Interviewer: Our target is coiled-coil-helix-coiled-coil-helix domain-containing protein 7, from a therian mammal.

Target sequence: MRCETHAANLIRLYVMFPSKKTTRMPMVTRRLRDPDINPCLSESDASTRCMDENNYDRESCSTYFLKYKNCRKFWNSIMIQRRQNGVKPSMPTAAERDEILGAMGKMPY

Starting nanobody: QVQLVESGGGLVQAGGSLRLSCAASGSGLVIYAAGWYRQAPGKQRELVAAIALGMSAIYADSVKGRFTLSRDNAKNTVYLQMNSLKPEDTAVYYCNVATDKSYWGQGTQVTVSS

This is the structural model for those sequences.
């Protein structure tokens, strides 16, 4: 029921398991690390790094959270259109996303 | 296989207007993103305007307020309305369209005389 892919959920996972040399990434997080499934890995990682570097002060990291939100909004719009047209996979793969972003010339998020 | 045809270029005097078209051939084709680029002689190709599905168009600073990017999904066609043209807008204009892949047109010449 609750498979949250929200950046806050990923941040909580990293907080609970700090980056000590013996800490391993949970199995659920490994599925979220698949770039063909999760289009916003870089934005999520940047949010996590900002929180780590700023004593978990959310206001200091608000631009990173906004970029993550806008990243999700952008790719969700394209996923919906692909689904409506029967295109598979509905979420574009990493390679397909690079082609789409290339046509934009600037990052749209 | 997608093919792009740009049209609407030509010679125009400063202050004038042109409307470029970029038509993608193919039925059931969905354009996820499209951009217009330009290249003047001896210069690097530069972004002029781009638009993605569900998003507002973005523009190069040099053309904001003068150029308008729009699309007609029924015709799989992207338009660049160019108003208040200046001699520095003289270039070959290229359409770039992303579907499942990125495709480039062959270019259309725009020449703005003073």
């Amino acid at each position: 029921m609750r498979c949250e892919t929200h950046a806050a959920n990923l941040i909580r996972l990293y907080v609970m398991f700090p980056s000590k040399k013996t800490t391993r990434m949970p199995m659920v997080t490994r599925r979220l690390r698949d770039p063909d499934i999760n289009p916003c890995l870089s934005e999520s990682d940047a949010s996590t790094r900002c929180m780590d570097e700023n004593n978990y002060d959310r206001e200091s990291c608000s631009t990173y959270f906004l970029k993550y939100k806008n990243c999700r909004k952008f790719w969700n719009s394209i996923m919906i259109q692909r689904r409506q047209n029967g295109v598979k996979p509905s979420m574009p793969t990493a390679a397909e996303r690079d082609e789409i972003l290339g046509a934009m010339g600037k990052m749209p998020y | 296989q997608v093919q792009l045809v740009e049209s609407g270029g030509g010679l125009v005097q400063a202050g004038g207007s042109l409307r470029l078209s970029c038509a993608a051939s193919g039925s059931g084709l969905v354009i996820y993103a499209a951009g217009w680029y330009r290249q003047a002689p001896g210069k690097q190709r530069e972004l002029v305007a781009a638009i993605a599905l569900g998003m507002s168009a973005i523009y190069a600073d040099s053309v904001k307020g003068r150029f308008t990017l729009s699309r007609d999904n029924a015709k799989n066609t992207v338009y660049l309305q160019m108003n208040s043209l200046k001699p520095e807008d003289t270039a070959v204009y290229y359409c770039n369209v992303a579907t499942d892949k990125s495709y480039w047109g062959q270019g259309t010449q725009v020449t703005v005389s003073s």

Every structure here, and every change in binding, is a computed prediction and not a measurement.

Interviewer: The first mutant carries two swaps: valine in place of Ile51 and aspartate in place of Thr99. What do the old residues touch?

Designer: Counting straight along the chain, Ile51 sits in the binder's CDR2 and Thr99 in its CDR3. The starting design, our current lead, has no trustworthy modelled pose, so I can't assign either one a contact.

Interviewer: Assuming the Val51 and Asp99 mutant were built, would it beat the current lead at binding the target?

Designer: Probably not; it's predicted to fall short. It has no reliable pose either, so the contacts can't say why, or which swap is to blame. The starting design stays the lead.

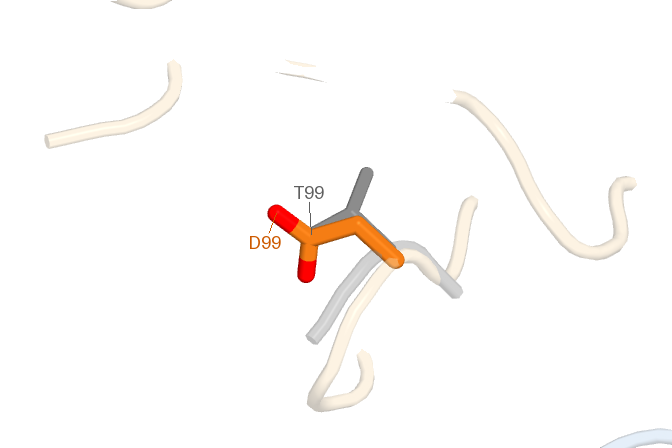
Close-up of aspartate in place of Thr99, new side chain orange and old one gray, with the old binder laid onto the new pose; target residues are blue in these views, but none is close enough to be drawn here. Dashes in these pictures mark polar contacts in a single prediction; some don't hold up in repeat predictions, and the text doesn't count them.

Interviewer: Next, tryptophan in place of Ile51, on its own. That's a much bigger, aromatic side chain.

Designer: Yes, at the same CDR2 position, and still with no dependable contacts for the old isoleucine.

Interviewer: Would the Trp51 mutant hurt the binder's grip on the target?

Designer: Yes, it's expected to weaken binding. The model still can't place the binder with confidence, so any reason would be a guess. We keep Ile51.

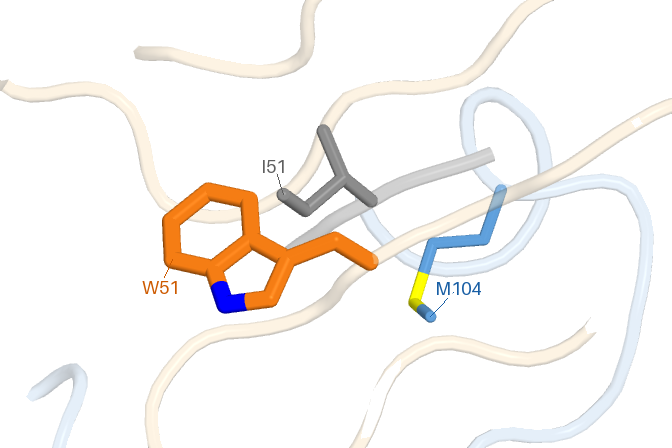
Close-up of tryptophan in place of Ile51, with the target's Met104.

Interviewer: Now methionine in place of Asn96.

Designer: Asn96 is in CDR3. It's polar, and without a confident pose I can't say what it touches. Methionine is long, flexible and greasy.

Interviewer: Would that swap hurt how this binder sticks to the target?

Designer: No, it should help, actually, and by a large margin in the predictions. A confident pose appears, with the binder's Met96 packed against the target's Met104. The likely reason is that a greasy side chain suits a greasy neighbor better than a polar one does. Met96 is carried forward in the current lead.

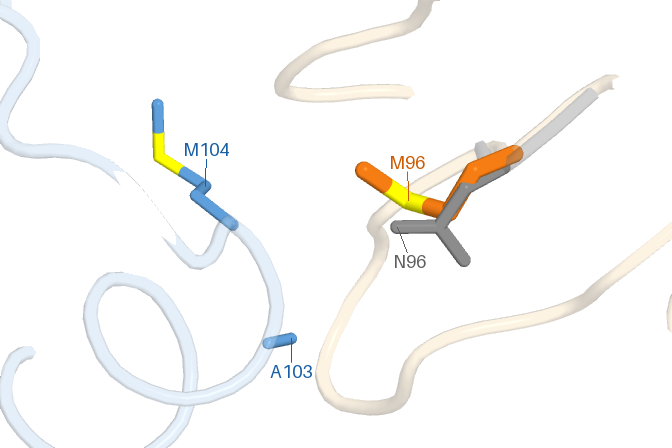
Close-up of methionine in place of Asn96, with the target's Ala103 and Met104 and the old binder laid onto the new pose.

Interviewer: With a pose to look at, the next mutant has isoleucine in place of Tyr32 and phenylalanine in place of Ser102.

Designer: Tyr32, in CDR1, lies against the target's Ile78, Arg82 and Ile100, and hydrogen-bonds to Arg82. Ser102, in CDR3, uses its side chain to hydrogen-bond to the backbone of the target's Ala103.

Interviewer: Can you tell me, please, whether binding to the target gets worse or better with the Ile32 and Phe102 mutant?

Designer: Worse, most likely, and the predicted drop is large. The confident pose disappears. Neither new side chain can make the hydrogen bond its predecessor made, which may be part of it, but the two swaps came together and I can't split the blame. Tyr32 and Ser102 stay.

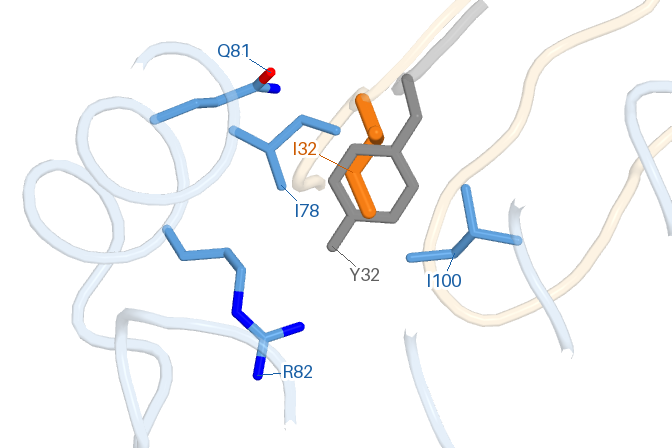
Close-up of isoleucine in place of Tyr32, with the target's Ile78, Gln81, Arg82 and Ile100.

Interviewer: Same position, one swap: aspartate in place of Tyr32.

Designer: So the residue at stake is again the tyrosine that covers Ile78, Arg82 and Ile100 and bonds to Arg82. Aspartate is much smaller, but its negative charge could in principle attract that arginine.

Interviewer: Assuming the Asp32 mutant were built, would it beat the current lead at binding the target?

Designer: Probably not; it's predicted to fall far short, and again no confident pose survives. My inference is that, in this setting, the charge doesn't make up for losing the broad aromatic ring. Tyr32 stays.

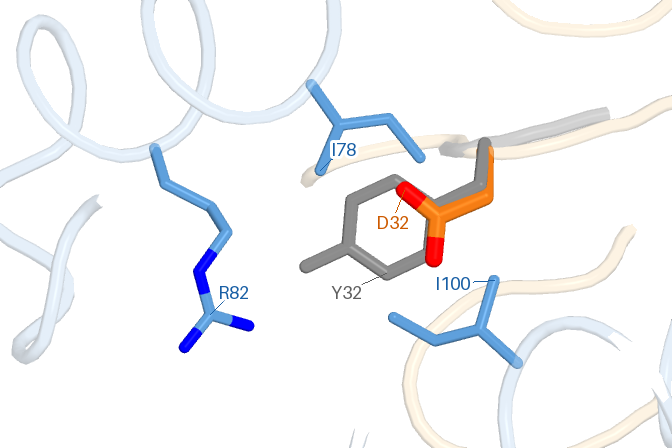
Close-up of aspartate in place of Tyr32, laid onto the earlier design's pose, with the target's Ile78, Arg82 and Ile100.

Interviewer: Another double mutant: tryptophan in place of Leu53 and lysine in place of Asp100.

Designer: Leu53, in CDR2, packs on the target's Ser77, Ile78 and Gln81. Asp100, in CDR3, sits near the target's Glu99, and both are negative, so they should repel.

Interviewer: Would the Trp53 and Lys100 mutant hurt the binder's grip on the target?

Designer: No, binding is predicted to hold steady, about level with the current lead. Trp53 packs on the same three residues. Lys100 forms a salt bridge with the target's Glu96, and the backbone of the binder's Ile31 picks up a hydrogen bond to Gln81. But Lys100 also sits close to Arg82, another positive charge, which may offset the gain. With no clear advantage, neither swap is kept.

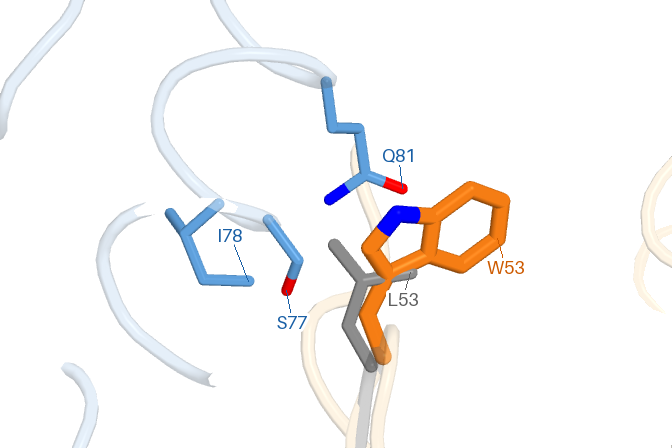
Close-up of tryptophan in place of Leu53, with the target's Ser77, Ile78 and Gln81.

Interviewer: Now a small one: leucine in place of Val30.

Designer: Val30 is in CDR1 and packs on the target's Gln81 and Asn85. Leucine is equally greasy and one carbon larger.

Interviewer: Would that swap hurt how this binder sticks to the target?

Designer: No, it should help, according to the predictions. Leu30 packs on the same two residues, so the contact list doesn't show a difference; the extra carbon may simply fill the space a little better. Leu30 joins Met96 in the current lead.

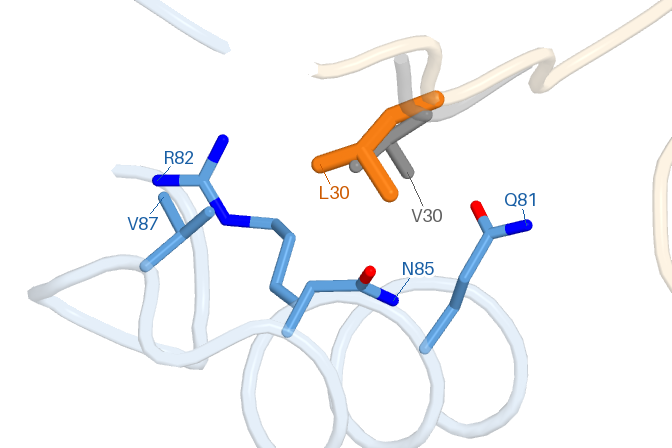
Close-up of leucine in place of Val30, with the target's Gln81, Arg82, Asn85 and Val87.

Interviewer: Phenylalanine in place of Met55 next. Greasy for greasy again.

Designer: Met55, in CDR2, packs on the target's Asn70, Lys73 and Phe74. The swap trades a flexible chain for a rigid ring.

Interviewer: Can you tell me, please, whether binding to the target gets worse or better with the Phe55 mutant?

Designer: Worse, most likely, and by a lot in the predictions. Yet Phe55 packs on the same three residues, so the contacts don't explain the drop. Met55 stays.

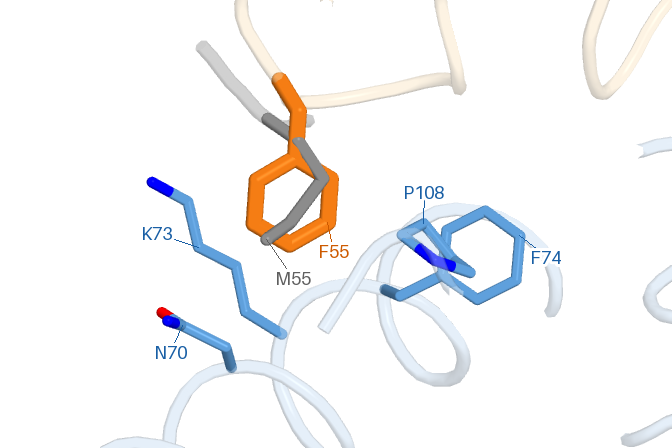
Close-up of phenylalanine in place of Met55, with the target's Asn70, Lys73, Phe74 and Pro108.

Interviewer: Back to two familiar positions: valine in place of Tyr32 and tryptophan in place of Asp100.

Designer: Tyr32 still packs on Ile78, Arg82 and Ile100 and bonds to Arg82. Asp100 still faces the like charge of Glu99, which tryptophan would remove.

Interviewer: Assuming the Val32 and Trp100 mutant were built, would it beat the current lead at binding the target?

Designer: Probably not; a large loss is predicted, and the confident pose goes with it. Valine can't replace tyrosine's ring or its hydrogen bond, which may matter, though Trp100 could share the blame. Both old residues stay.

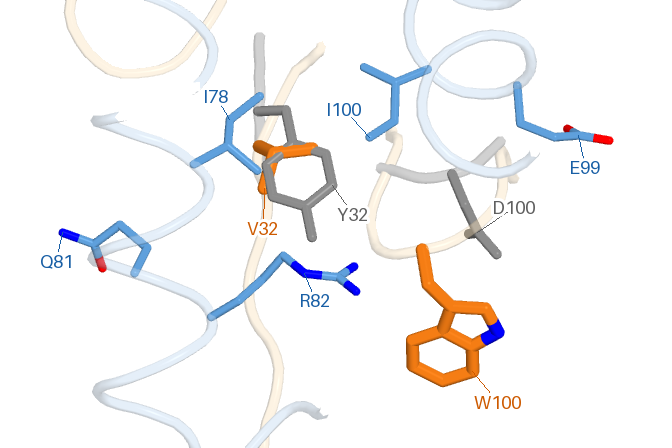
Close-up of valine in place of Tyr32 and tryptophan in place of Asp100, with the target's Ile78, Gln81, Arg82, Glu99 and Ile100.

Interviewer: Isoleucine in place of Thr99.

Designer: Thr99 is in CDR3 and makes only slight contact with the target's Ile100 and Ala103. Isoleucine is similar in shape but bulkier, and has no hydroxyl.

Interviewer: Would the Ile99 mutant hurt the binder's grip on the target?

Designer: Yes, it's predicted to weaken binding badly. No reliable pose remains, and such light contacts give no clear reason why. Thr99 stays.

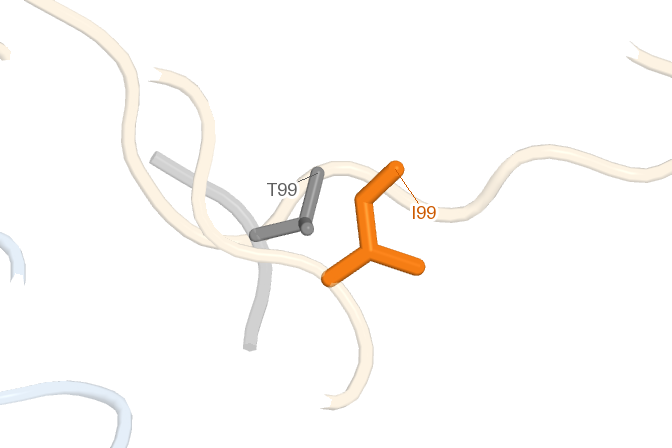
Close-up of isoleucine in place of Thr99, with no target residue close enough to be drawn.

Interviewer: Now aspartate in place of Tyr32 together with histidine in place of Asp100.

Designer: The tyrosine has the same packing and hydrogen bond as before, and Asp100 is still beside Glu99. This time the mutant adds a negative charge at 32 while removing one at 100.

Interviewer: Would that pair of swaps hurt how this binder sticks to the target?

Designer: No, the pair should help, the predictions say. The binder shifts in its modelled pose. Asp32 forms a salt bridge with the target's Arg82 and packs on Ile100, while His100 hydrogen-bonds to Glu96. The side chain of the binder's Tyr37 gains hydrogen bonds to the backbone of Gly102, Ala103 and Gly105. In exchange, Leu30 no longer packs on Gln81, Leu53 on Ser77 or Met55 on Asn70.

Interviewer: But Asp32 alone looked poor.

Designer: It did, though that was before Leu30 came in. Easing the repulsion around residue 100 may be what lets Asp32 work, but His100 was never tried alone. Both swaps go into the current lead.

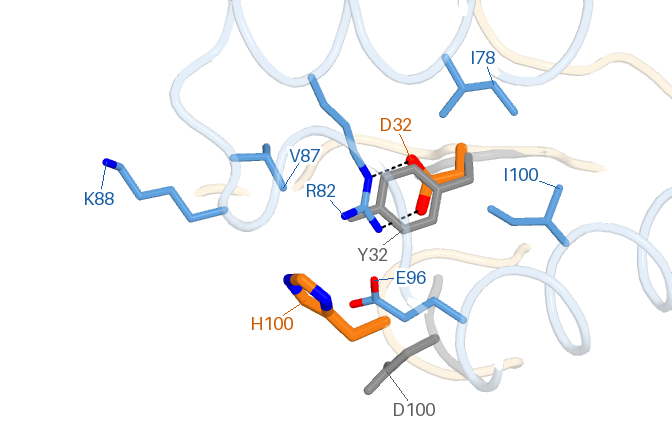
Close-up of aspartate in place of Tyr32 and histidine in place of Asp100, with the target's Ile78, Arg82, Val87, Lys88, Glu96 and Ile100 and the old binder laid onto the new pose.

Interviewer: Valine in place of Ala50.

Designer: Ala50, in CDR2, is a small residue packed on the target's Met104.

Interviewer: Can you tell me, please, whether binding to the target gets worse or better with the Val50 mutant?

Designer: Worse, most likely, with a large predicted drop. Val50 still touches Met104, but the binder's Ala33 and Leu47 lose their packing on it, and Tyr37 loses its bond to Gly102. New contacts, from Ile58 to Pro108 and from the backbone of Ser102 to Glu99, don't appear to compensate. The added bulk probably crowds the spot. Ala50 stays.

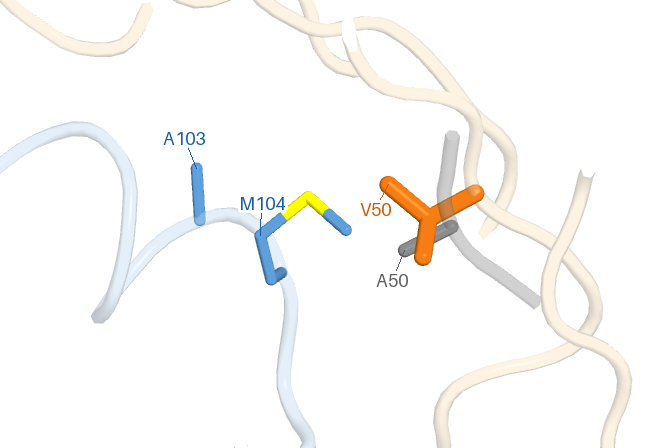
Close-up of valine in place of Ala50, with the target's Ala103 and Met104.

Interviewer: A double mutant again: valine in place of Ile51 and histidine in place of Lys101.

Designer: Both are at the fringe. Ile51 only grazes the target's Met104, and Lys101, in CDR3, only grazes Glu99.

Interviewer: Assuming the Val51 and His101 mutant were built, would it beat the current lead at binding the target?

Designer: Probably not; they're predicted to be about even. The new side chains make the same faint contacts. Ser102 gains packing on Glu99, while the backbone of Tyr59 loses a hydrogen bond to Lys106. Residues that touch so little may have little to lose. The lead is unchanged.

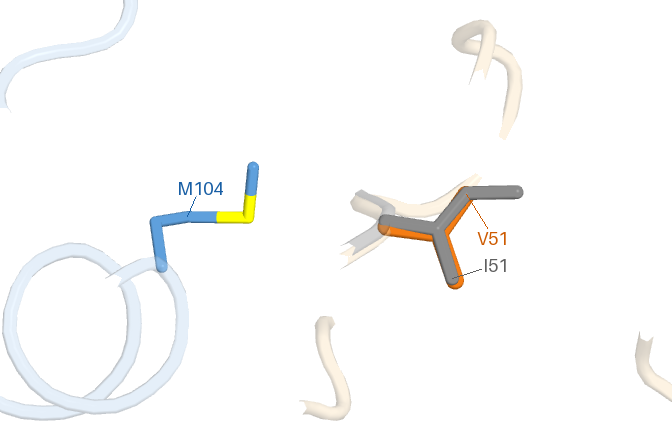
Close-up of valine in place of Ile51, with the target's Met104.

Interviewer: Leucine in place of Gly35.

Designer: Gly35, in CDR1, has no side chain and lightly touches the target's Ala103.

Interviewer: Would the Leu35 mutant hurt the binder's grip on the target?

Designer: Yes, it's predicted to weaken binding severely, with no confident pose left. Leucine probably needs room that isn't there. Gly35 stays.

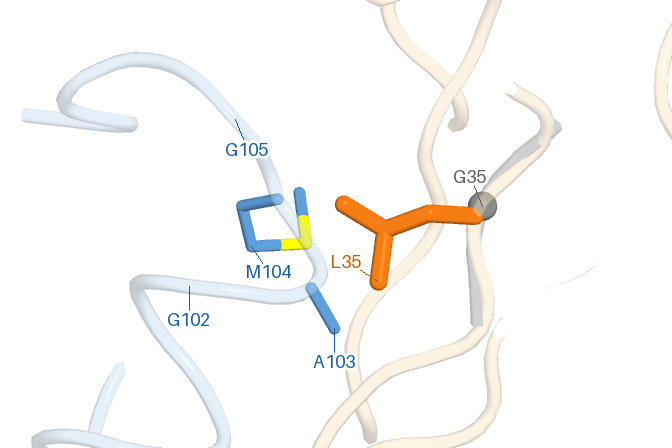
Close-up of leucine in place of Gly35, laid onto the earlier design's pose, with the target's Gly102, Ala103, Met104 and Gly105.

Interviewer: Arginine in place of Asp32.

Designer: Asp32 now holds the salt bridge with the target's Arg82 and packs on Ile100. This swap reverses its charge.

Interviewer: Would it hurt how this binder sticks to the target?

Designer: Yes, it's predicted to hurt a great deal, and the confident pose is lost. Arginine facing Arg82 would likely replace attraction with repulsion. Asp32 stays.

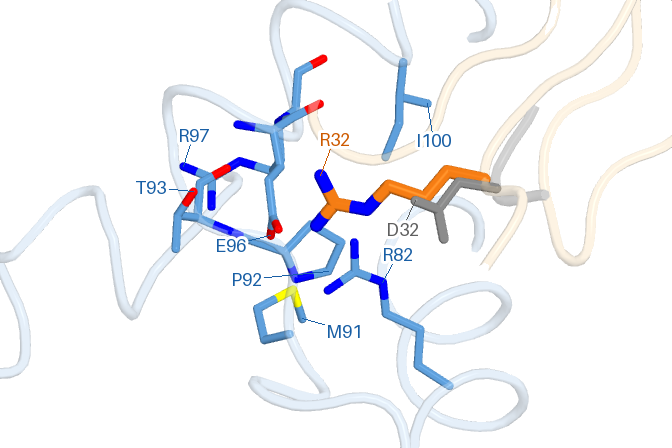
Close-up of arginine in place of Asp32, laid onto the earlier design's pose, with the target's Arg82, Met91, Pro92, Thr93, Glu96, Arg97 and Ile100.

Interviewer: And isoleucine in place of Met96?

Designer: In the shifted pose, Met96 packs on the target's Gly102 and Ala103. Isoleucine is also greasy, but shorter and branched.

Interviewer: Can you tell me, please, whether binding to the target gets worse or better with the Ile96 mutant?

Designer: Most likely neither; the two are predicted to be about even. Ile96 keeps Ala103 but not Gly102, and Ala33 loses its packing on Met104. Greasy character may matter more here than exact shape. Met96 stays.

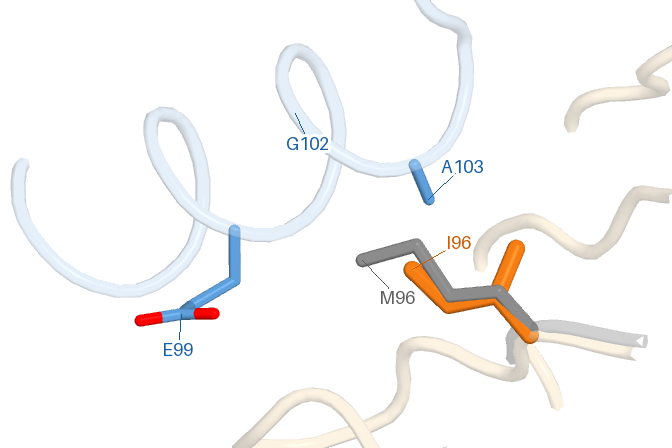
Close-up of isoleucine in place of Met96, with the target's Glu99, Gly102 and Ala103.

Interviewer: So which design comes out best overall?

Designer: The one with Leu30, Asp32, Met96 and His100. It's predicted to bind far better than the starting design, in a confident pose.

Final design: QVQLVESGGGLVQAGGSLRLSCAASGSGLLIDAAGWYRQAPGKQRELVAAIALGMSAIYADSVKGRFTLSRDNAKNTVYLQMNSLKPEDTAVYYCMVATHKSYWGQGTQVTVSS

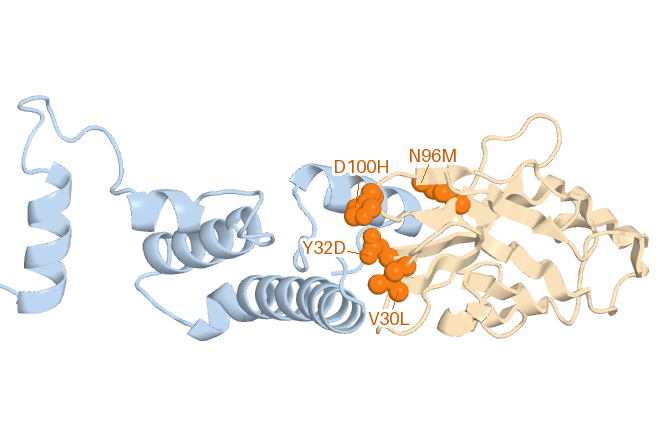
The whole final complex, target pale blue and binder pale orange, with the side chains that differ from the start as orange spheres.

Interviewer: What does this target want from a binder?

Designer: The predictions favor a greasy surface around the target's Met104, where Ala33, Leu47, Ala50, Ala52 and Ile58 all pack. Keep positions 50 and 35 small, since added bulk looks costly at both. Position 96 wants a greasy side chain: methionine or isoleucine. Leucine at 30 is favored over valine, and methionine at 55 over phenylalanine.

Interviewer: And the charged part?

Designer: Match the charges. Arg82 favors a negative partner at 32, and arginine there looks very poor. But aspartate at 32 is only favored alongside histidine at 100, which reaches Glu96; without it, in an earlier lead, tyrosine was the better choice. Lysine at 100 also reached Glu96, but came with Trp53 and brought no net gain. Leave Tyr37 free to bond to the target's backbone, and keep Thr99, since isoleucine there looks very costly. Positions 51 and 101 seem more forgiving, at least for valine and histidine together.